Biochemist: The target is a beta/gamma crystallin domain-containing protein from Streptomyces: MKTRSTSRNIFRFVGVTAAAVVATLATSLPASAAVDRTDCGNRNDILKLETNTGNLCFANPGVADVAIYGVNVVRPNNYTVTIGYQYAIGSEVLWVTRHPGENWEAPMHKITRIVIWG

The starting design is a 91-residue minibinder: DDEEEEEAERMDALFQAMHAIMMAFKKQNPGKNEAALEKVQKLMEKALETDDMKEAKKLLKKAADILEKIVSGSSELSALLKAKAAAVFDQ

Here is the predicted structure of the unmutated complex.
Amino acid sequence: MKTRSTSRNIFRFVGVTAAAVVATLATSLPASAAVDRTDCGNRNDILKLETNTGNLCFANPGVADVAIYGVNVVRPNNYTVTIGYQYAIGSEVLWVTRHPGENWEAPMHKITRIVIWG
Amino acid sequence: DDEEEEEAERMDALFQAMHAIMMAFKKQNPGKNEAALEKVQKLMEKALETDDMKEAKKLLKKAADILEKIVSGSSELSALLKAKAAAVFDQ
């Protein structure tokens, strides 16, 4: 069968955030159960996305639904990350996992979800 | 269609809960069950990649079963996992 039959990603739905669920799991969790957008500064330890309009940085294990356009490079740095993305307008959402140091130079239209595993 | 959306929402809630449970377990138990946690993670990655609801559900089931064994010693993590898994698998 052809690749077109795989055009729909079932994990595109918005649900109750994991942060609300994890809030009952005690104080030993990472600083946030959700991915935090943070200033890149001169850090090279967190997820960095190089975009047409500048760099965006994300910290802490978690799952975030996002709409980040014009991404050219994904730099996992110290994390393993799984990225949901569209390579062009109207394209299906595809998924890629990158391990620490596995920079991914791939111009893409949009990132739709970020999963940081740690 | 509406039934598929509702099931996908429950599966996504399970996915996010499992992710959070894994992170909490790893912080509370550094170095423990690394191979099993990696297997859970890989199954969850594959579940994101498939476009077939039934296959994604099977992958999450396998991942949840392994994770339950990992966290069975924590009543809080196990209870949360069981509740979210039941919403998906006990239909």

How does it sit?

Structural biologist: It binds in the model mainly through its first two helices. The binder's Phe15, His19, Met23, Gln41, Met44 and Glu45 gather around the target's Trp117, while its Leu48 lies against the target's Phe11 and Trp95. Binder Asp12 forms a salt bridge with target Arg113. The structures and all effects on binding are computed, not measured.

Biochemist: The first trial puts glutamate in place of the binder's Gln16, which rests on the target's Ala18 and Val63 from helix 1. Is that a predicted gain, loss or neutral for binding?

Structural biologist: A loss. Glu16 contacts target Phe13 and hydrogen-bonds to the backbone of Ala18, but the pose shifts and binder Asp12 loses its salt bridge. A negative charge may be unwelcome near the target's Asp65.

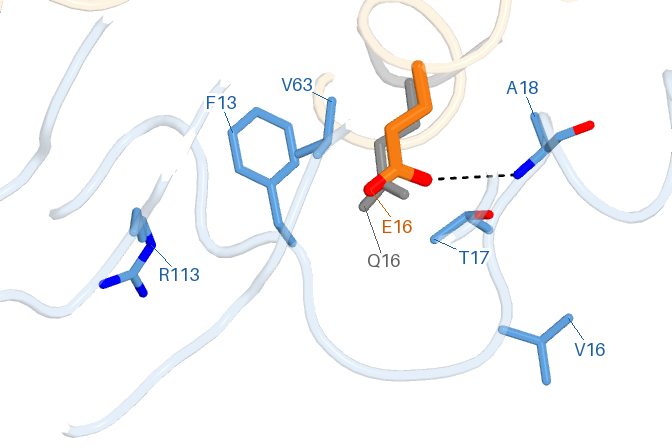
Glutamate in place of Gln16 near target Phe13, Ala18 and Val63, with the old side chain gray, the new one orange and target residues blue. In every panel, a dashed line is a polar contact in that particular model; the text goes by what most predictions agree on, which may be fewer bonds.

Biochemist: Now arginine in place of Asp12, the partner of target Arg113, with isoleucine in place of Gln16. How does that fare against the running best?

Structural biologist: Far worse, by prediction. Arg12 hydrogen-bonds to the backbone of target Ile10 and Phe13, and Ile16 keeps only the Ala18 contact. Giving up the salt bridge plausibly hurts, though either mutation could be responsible.

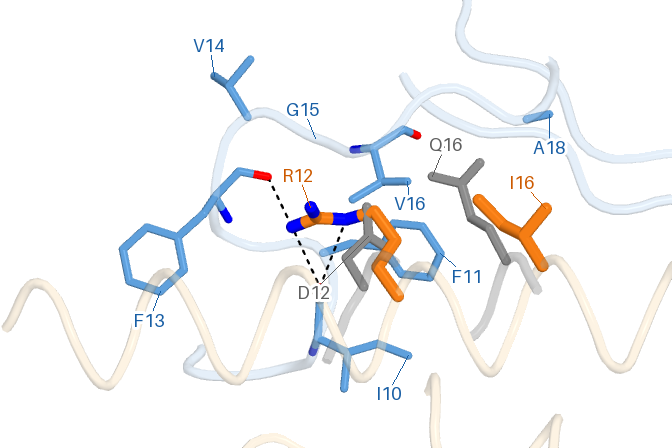
Arginine in place of Asp12 and isoleucine in place of Gln16, with target Ile10, Phe11, Phe13 and Ala18.

Biochemist: Take tryptophan in place of Gln16, plus histidine in place of Asp51, a loop residue that grazes target Ser5 and Arg8. Do we lose affinity?

Structural biologist: Yes, predicted affinity falls steeply. Trp16 spreads across target Phe13, Ala18, Val21, Val63, Asp65 and Arg113, while His51 makes only glancing contacts. A bulky ring may suit that partly charged patch poorly, but the two mutations cannot be separated.

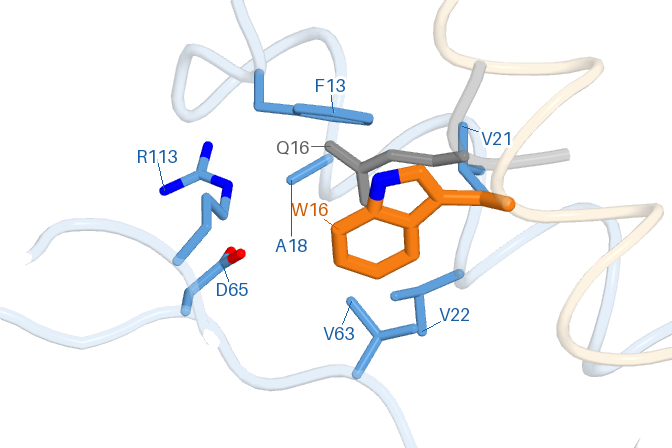
Tryptophan in place of Gln16, with target Phe13, Ala18, Val21, Val63, Asp65 and Arg113.

Biochemist: How would you label lysine in place of Gln16, with serine in place of Ala56, which has no steady target contact from helix 3?

Structural biologist: A predicted gain, making this the running best. Lys16 keeps the contact with target Val63 and forms a salt bridge with Asp65, despite the like charge of Arg113 nearby. Ser56 only brushes target Asn9 and Phe11. The charge pairing is the likelier cause, though this trial alone cannot show it.

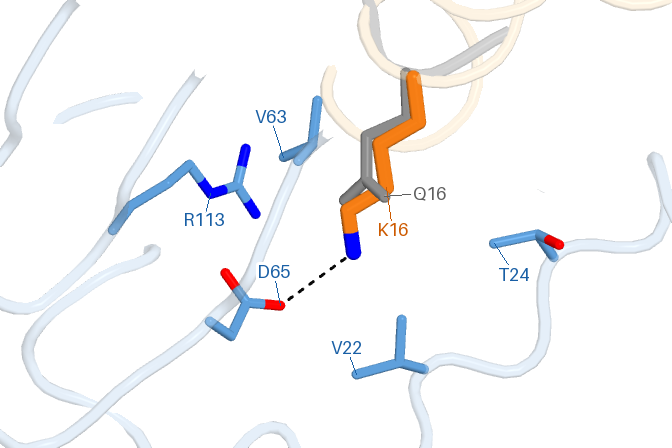
Lysine in place of Gln16 near target Val63, Asp65 and Arg113, with the old binder laid onto the new pose.

Biochemist: On that design, leucine goes in place of Lys26, a helix 1 residue in faint contact with target Trp117. How does it compare?

Structural biologist: It is predicted to fare worse, so Lys26 stays. Leu26 finds no steady partner on the target. So small a change in contacts does not explain the loss.

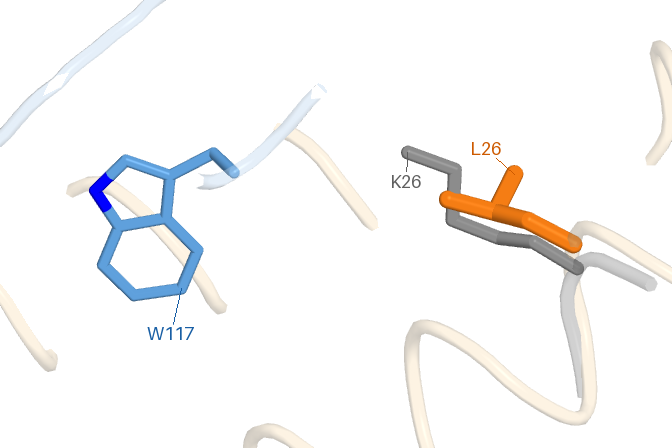
Leucine in place of Lys26, with target Trp117.

Biochemist: In the binder's loop, Thr50 and Asp51 both make backbone hydrogen bonds to target Asn9. Asp51 also pairs with target Arg12 and lies near Glu92. With glutamate in place of Thr50 and lysine in place of Asp51, does affinity drop?

Structural biologist: No, predicted affinity rises, and both mutations join the running best. The pose shifts, backbone bonds to target Asn9 and Arg12 disappear, and Glu50 has no steady contact. Lys51, however, forms a salt bridge with Glu92. Turning repulsion into attraction probably helps, although neither mutation is tested alone.

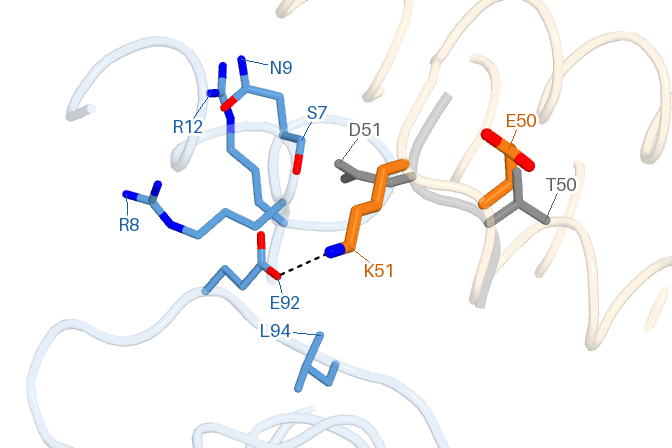
Glutamate in place of Thr50 and lysine in place of Asp51, with target Asn9, Arg12 and Glu92.

Biochemist: Binder His19 lies against target Pro61, Gly62, Val63 and Trp117, and hydrogen-bonds to the backbone of Ile116. Serine goes in place of His19, together with leucine in place of Lys26. Gain, loss or neutral?

Structural biologist: A large predicted loss, and the binder can no longer be placed with confidence. Serine is probably too short to fill the histidine's site or reach that backbone. Leu26 was unfavorable on its own, though, so it may share the blame.

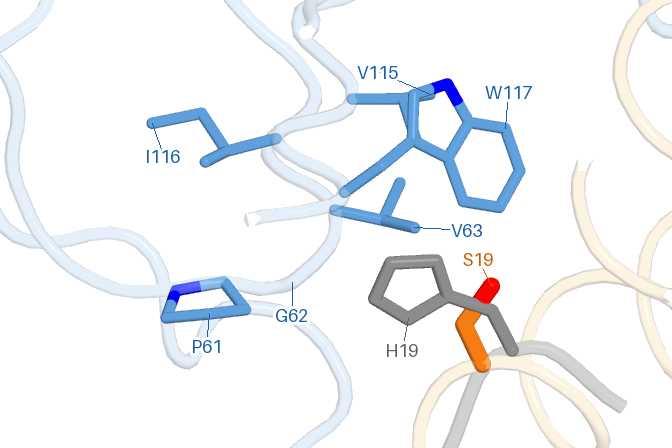
Serine in place of His19, with target Pro61, Gly62, Val63, Ile116 and Trp117.

Biochemist: How about leucine in place of the binder's Gln28, on helix 1, which just skims the target's Ser28?

Structural biologist: It fares worse in the prediction. Leu28 has no steady target contact, although binder Met22 now meets target Trp117. The contacts offer no clear reason for the decline.

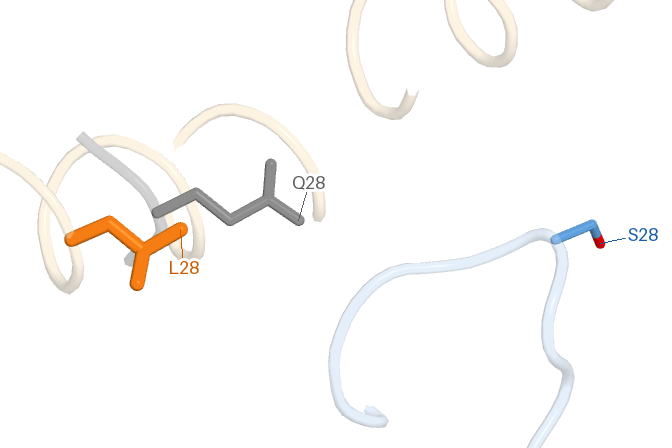
Leucine in place of Gln28, with target Ser28.

Biochemist: Binder Met53, on helix 3, leans on target Ile10. Does serine in place of Met53 cost affinity?

Structural biologist: Yes, modelled affinity falls. Ser53 still touches Ile10, but the pose shifts. New contacts appear elsewhere, while binder Lys51 loses its salt bridge and Leu48 loses a backbone bond to target Trp95. Methionine's longer, nonpolar side chain may steady this end of the interface.

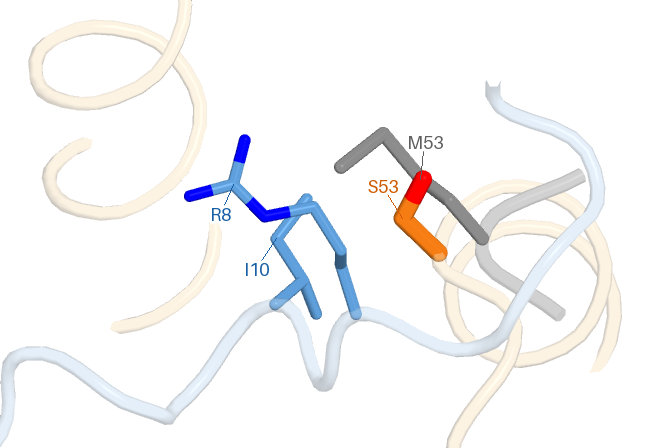
Serine in place of Met53, with target Arg8 and Ile10.

Biochemist: Alanine in place of Ser56 restores the starting residue where serine lightly touches target Ile10 and Phe11. Which label does that get?

Structural biologist: Neutral, as predicted, and the running best keeps Ser56. Ala56 makes no steady contact. Since the serine seems dispensable, the earlier gain from that pair most likely belongs to Lys16.

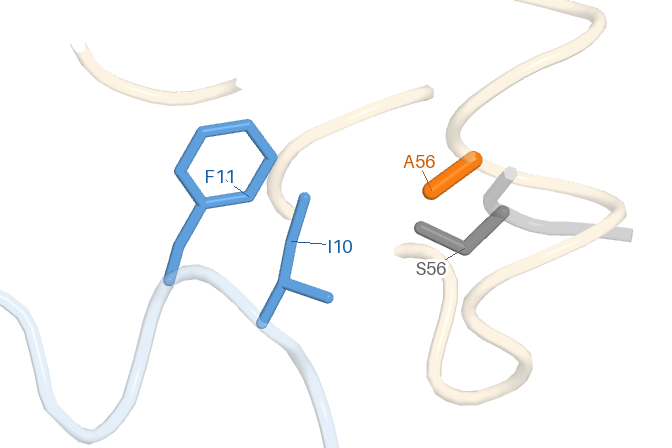
Alanine in place of Ser56, with target Ile10 and Phe11.

Biochemist: Binder Glu9, on helix 1, sits against target Phe13. How does arginine in place of Glu9 fare?

Structural biologist: About equally in the prediction, so Glu9 remains. Arg9 has no lasting contact with the target, which suggests that the touch on Phe13 contributes little.

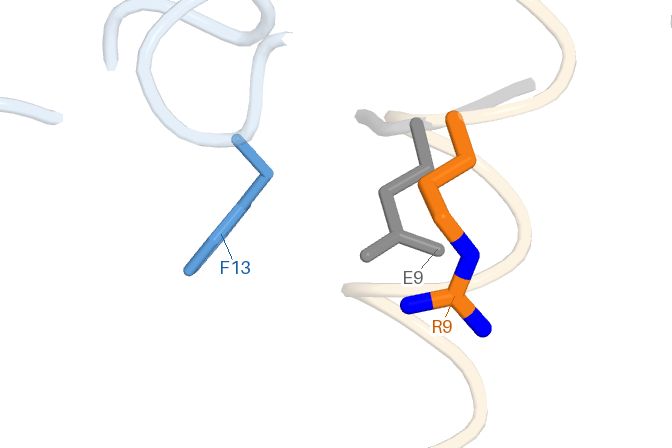
Arginine in place of Glu9, with target Phe13.

Biochemist: Binder Phe15 nestles against target Phe11, Val115 and Trp117. Do we lose affinity with tyrosine in place of Phe15?

Structural biologist: Yes, the computed loss is large, and the mutation is dropped. Tyr15 retains only Trp117, and binder His19 slips off target Pro61. The site seems to fit phenylalanine closely, with little tolerance for an added polar hydroxyl.

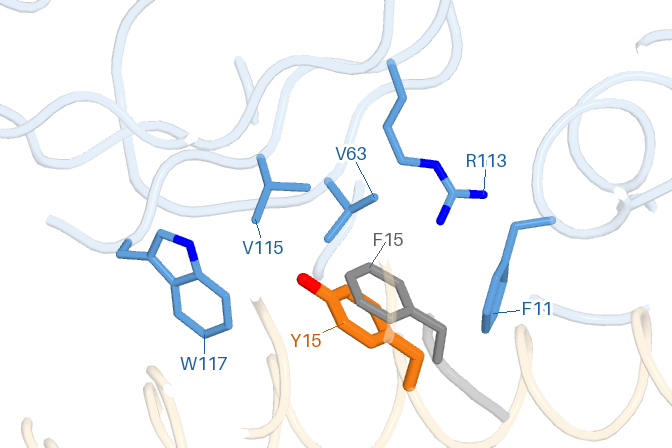
Tyrosine in place of Phe15, with target Phe11, Val115 and Trp117.

Biochemist: Next comes isoleucine in place of Phe15, with valine in place of Glu45, which lies on target Thr97 and Trp117 from helix 2. Gain, loss or neutral?

Structural biologist: A large predicted loss. The pose shifts, Ile15 has no steady contact, and Val45 reaches only Trp117. Being hydrophobic may not be enough at position 15 without the flat ring, but the valine could also contribute.

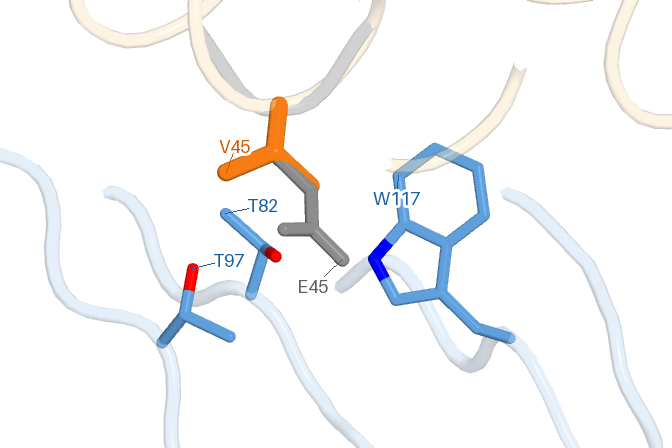
Valine in place of Glu45 near target Thr82, Thr97 and Trp117, with the old binder laid onto the new pose.

Biochemist: And how does proline in place of Phe15 compare, along with serine in place of Ala20, a helix 1 neighbor that grazes target Leu29?

Structural biologist: It is expected to fare far worse. The pose moves, Ser20 settles against Leu29, and Pro15 holds no steady contact. Proline removes the aromatic ring and tends to disrupt helices, so it is the likelier culprit, though it is not isolated here.

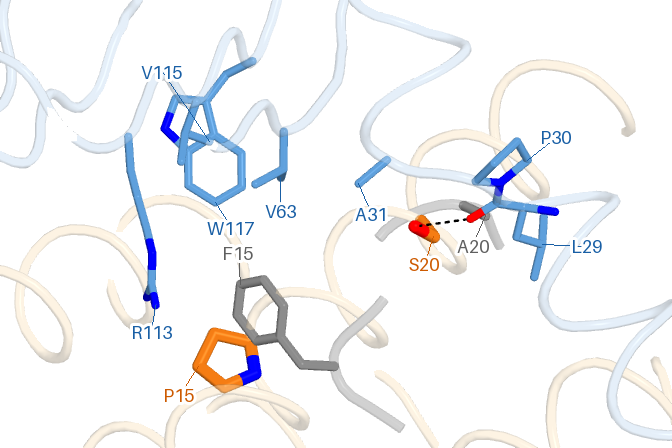
Proline in place of Phe15 and serine in place of Ala20, with target Leu29, Val115 and Trp117.

Biochemist: If we put isoleucine in place of Glu45, against target Thr97 and Trp117, is affinity lost?

Structural biologist: No, we gain predicted affinity, and this becomes the running best. Ile45 keeps both contacts, and binder Glu50 and Lys51 now make backbone hydrogen bonds to target Asn9. A nonpolar side chain probably suits the tryptophan ring and threonine methyl better than a carboxylate does. The shorter valine missed Thr97, although that variant also lacked Phe15.

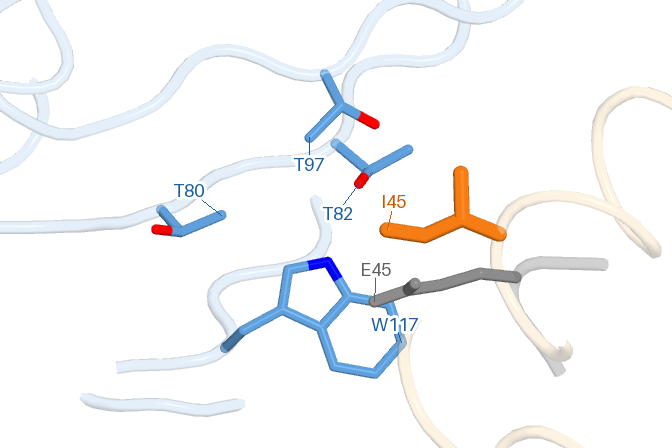
Isoleucine in place of Glu45, with target Thr80, Thr82, Thr97 and Trp117.

Biochemist: Consider serine in place of Asp1, at the binder's N-terminus, and tyrosine in place of Leu43, on helix 2. Neither old residue steadily touches the target. What is the label?

Structural biologist: Neutral in the prediction, so neither is kept. Ser1 only skims target Arg8, and Tyr43 makes no steady contact. Both positions appear to lie outside the working interface.

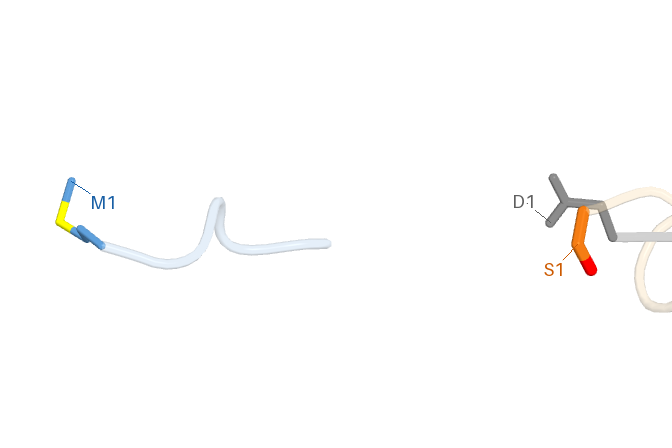
Serine in place of Asp1, with target Met1.

Biochemist: Which design is best overall?

Structural biologist: The one carrying Lys16, Ile45, Glu50, Lys51 and Ser56. It is predicted to bind far better than the start, with a confidently modelled interface. Its sequence is: DDEEEEEAERMDALFKAMHAIMMAFKKQNPGKNEAALEKVQKLMIKALEEKDMKESKKLLKKAADILEKIVSGSSELSALLKAKAAAVFDQ

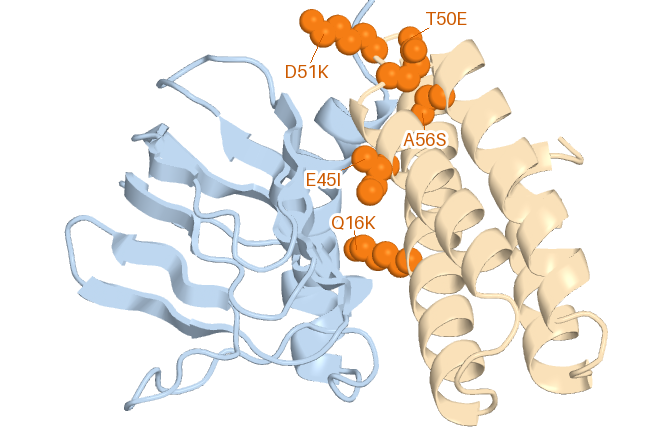
The whole final complex, with the target pale blue, the binder pale orange and side chains that differ from the start as orange spheres.

Biochemist: What does this target want from a binder?

Structural biologist: The predictions favor a largely nonpolar cradle for the target's Trp117. On the binder, that means phenylalanine at 15, which also meets target Phe11, isoleucine at 45, and probably histidine at 19, with its bond to the target backbone. Methionine at 53 is preferred to serine against target Ile10. Binder Met23, Gln41, Met44 and Leu48 also line the interface but are untested.

Around that core, the predictions favor complementary charges: binder Lys16 with target Asp65 and, on evidence from paired mutations, Lys51 with Glu92 and Asp12 with Arg113. They argue against replacing Phe15, even with tyrosine, against an acid at 16, and against leucine at 26 or 28. Variants with a hydrophobic residue at 16 or serine at 19 also do poorly, though each carries a second mutation. The changes tried at 1, 9, 43 and 56 make little predicted difference.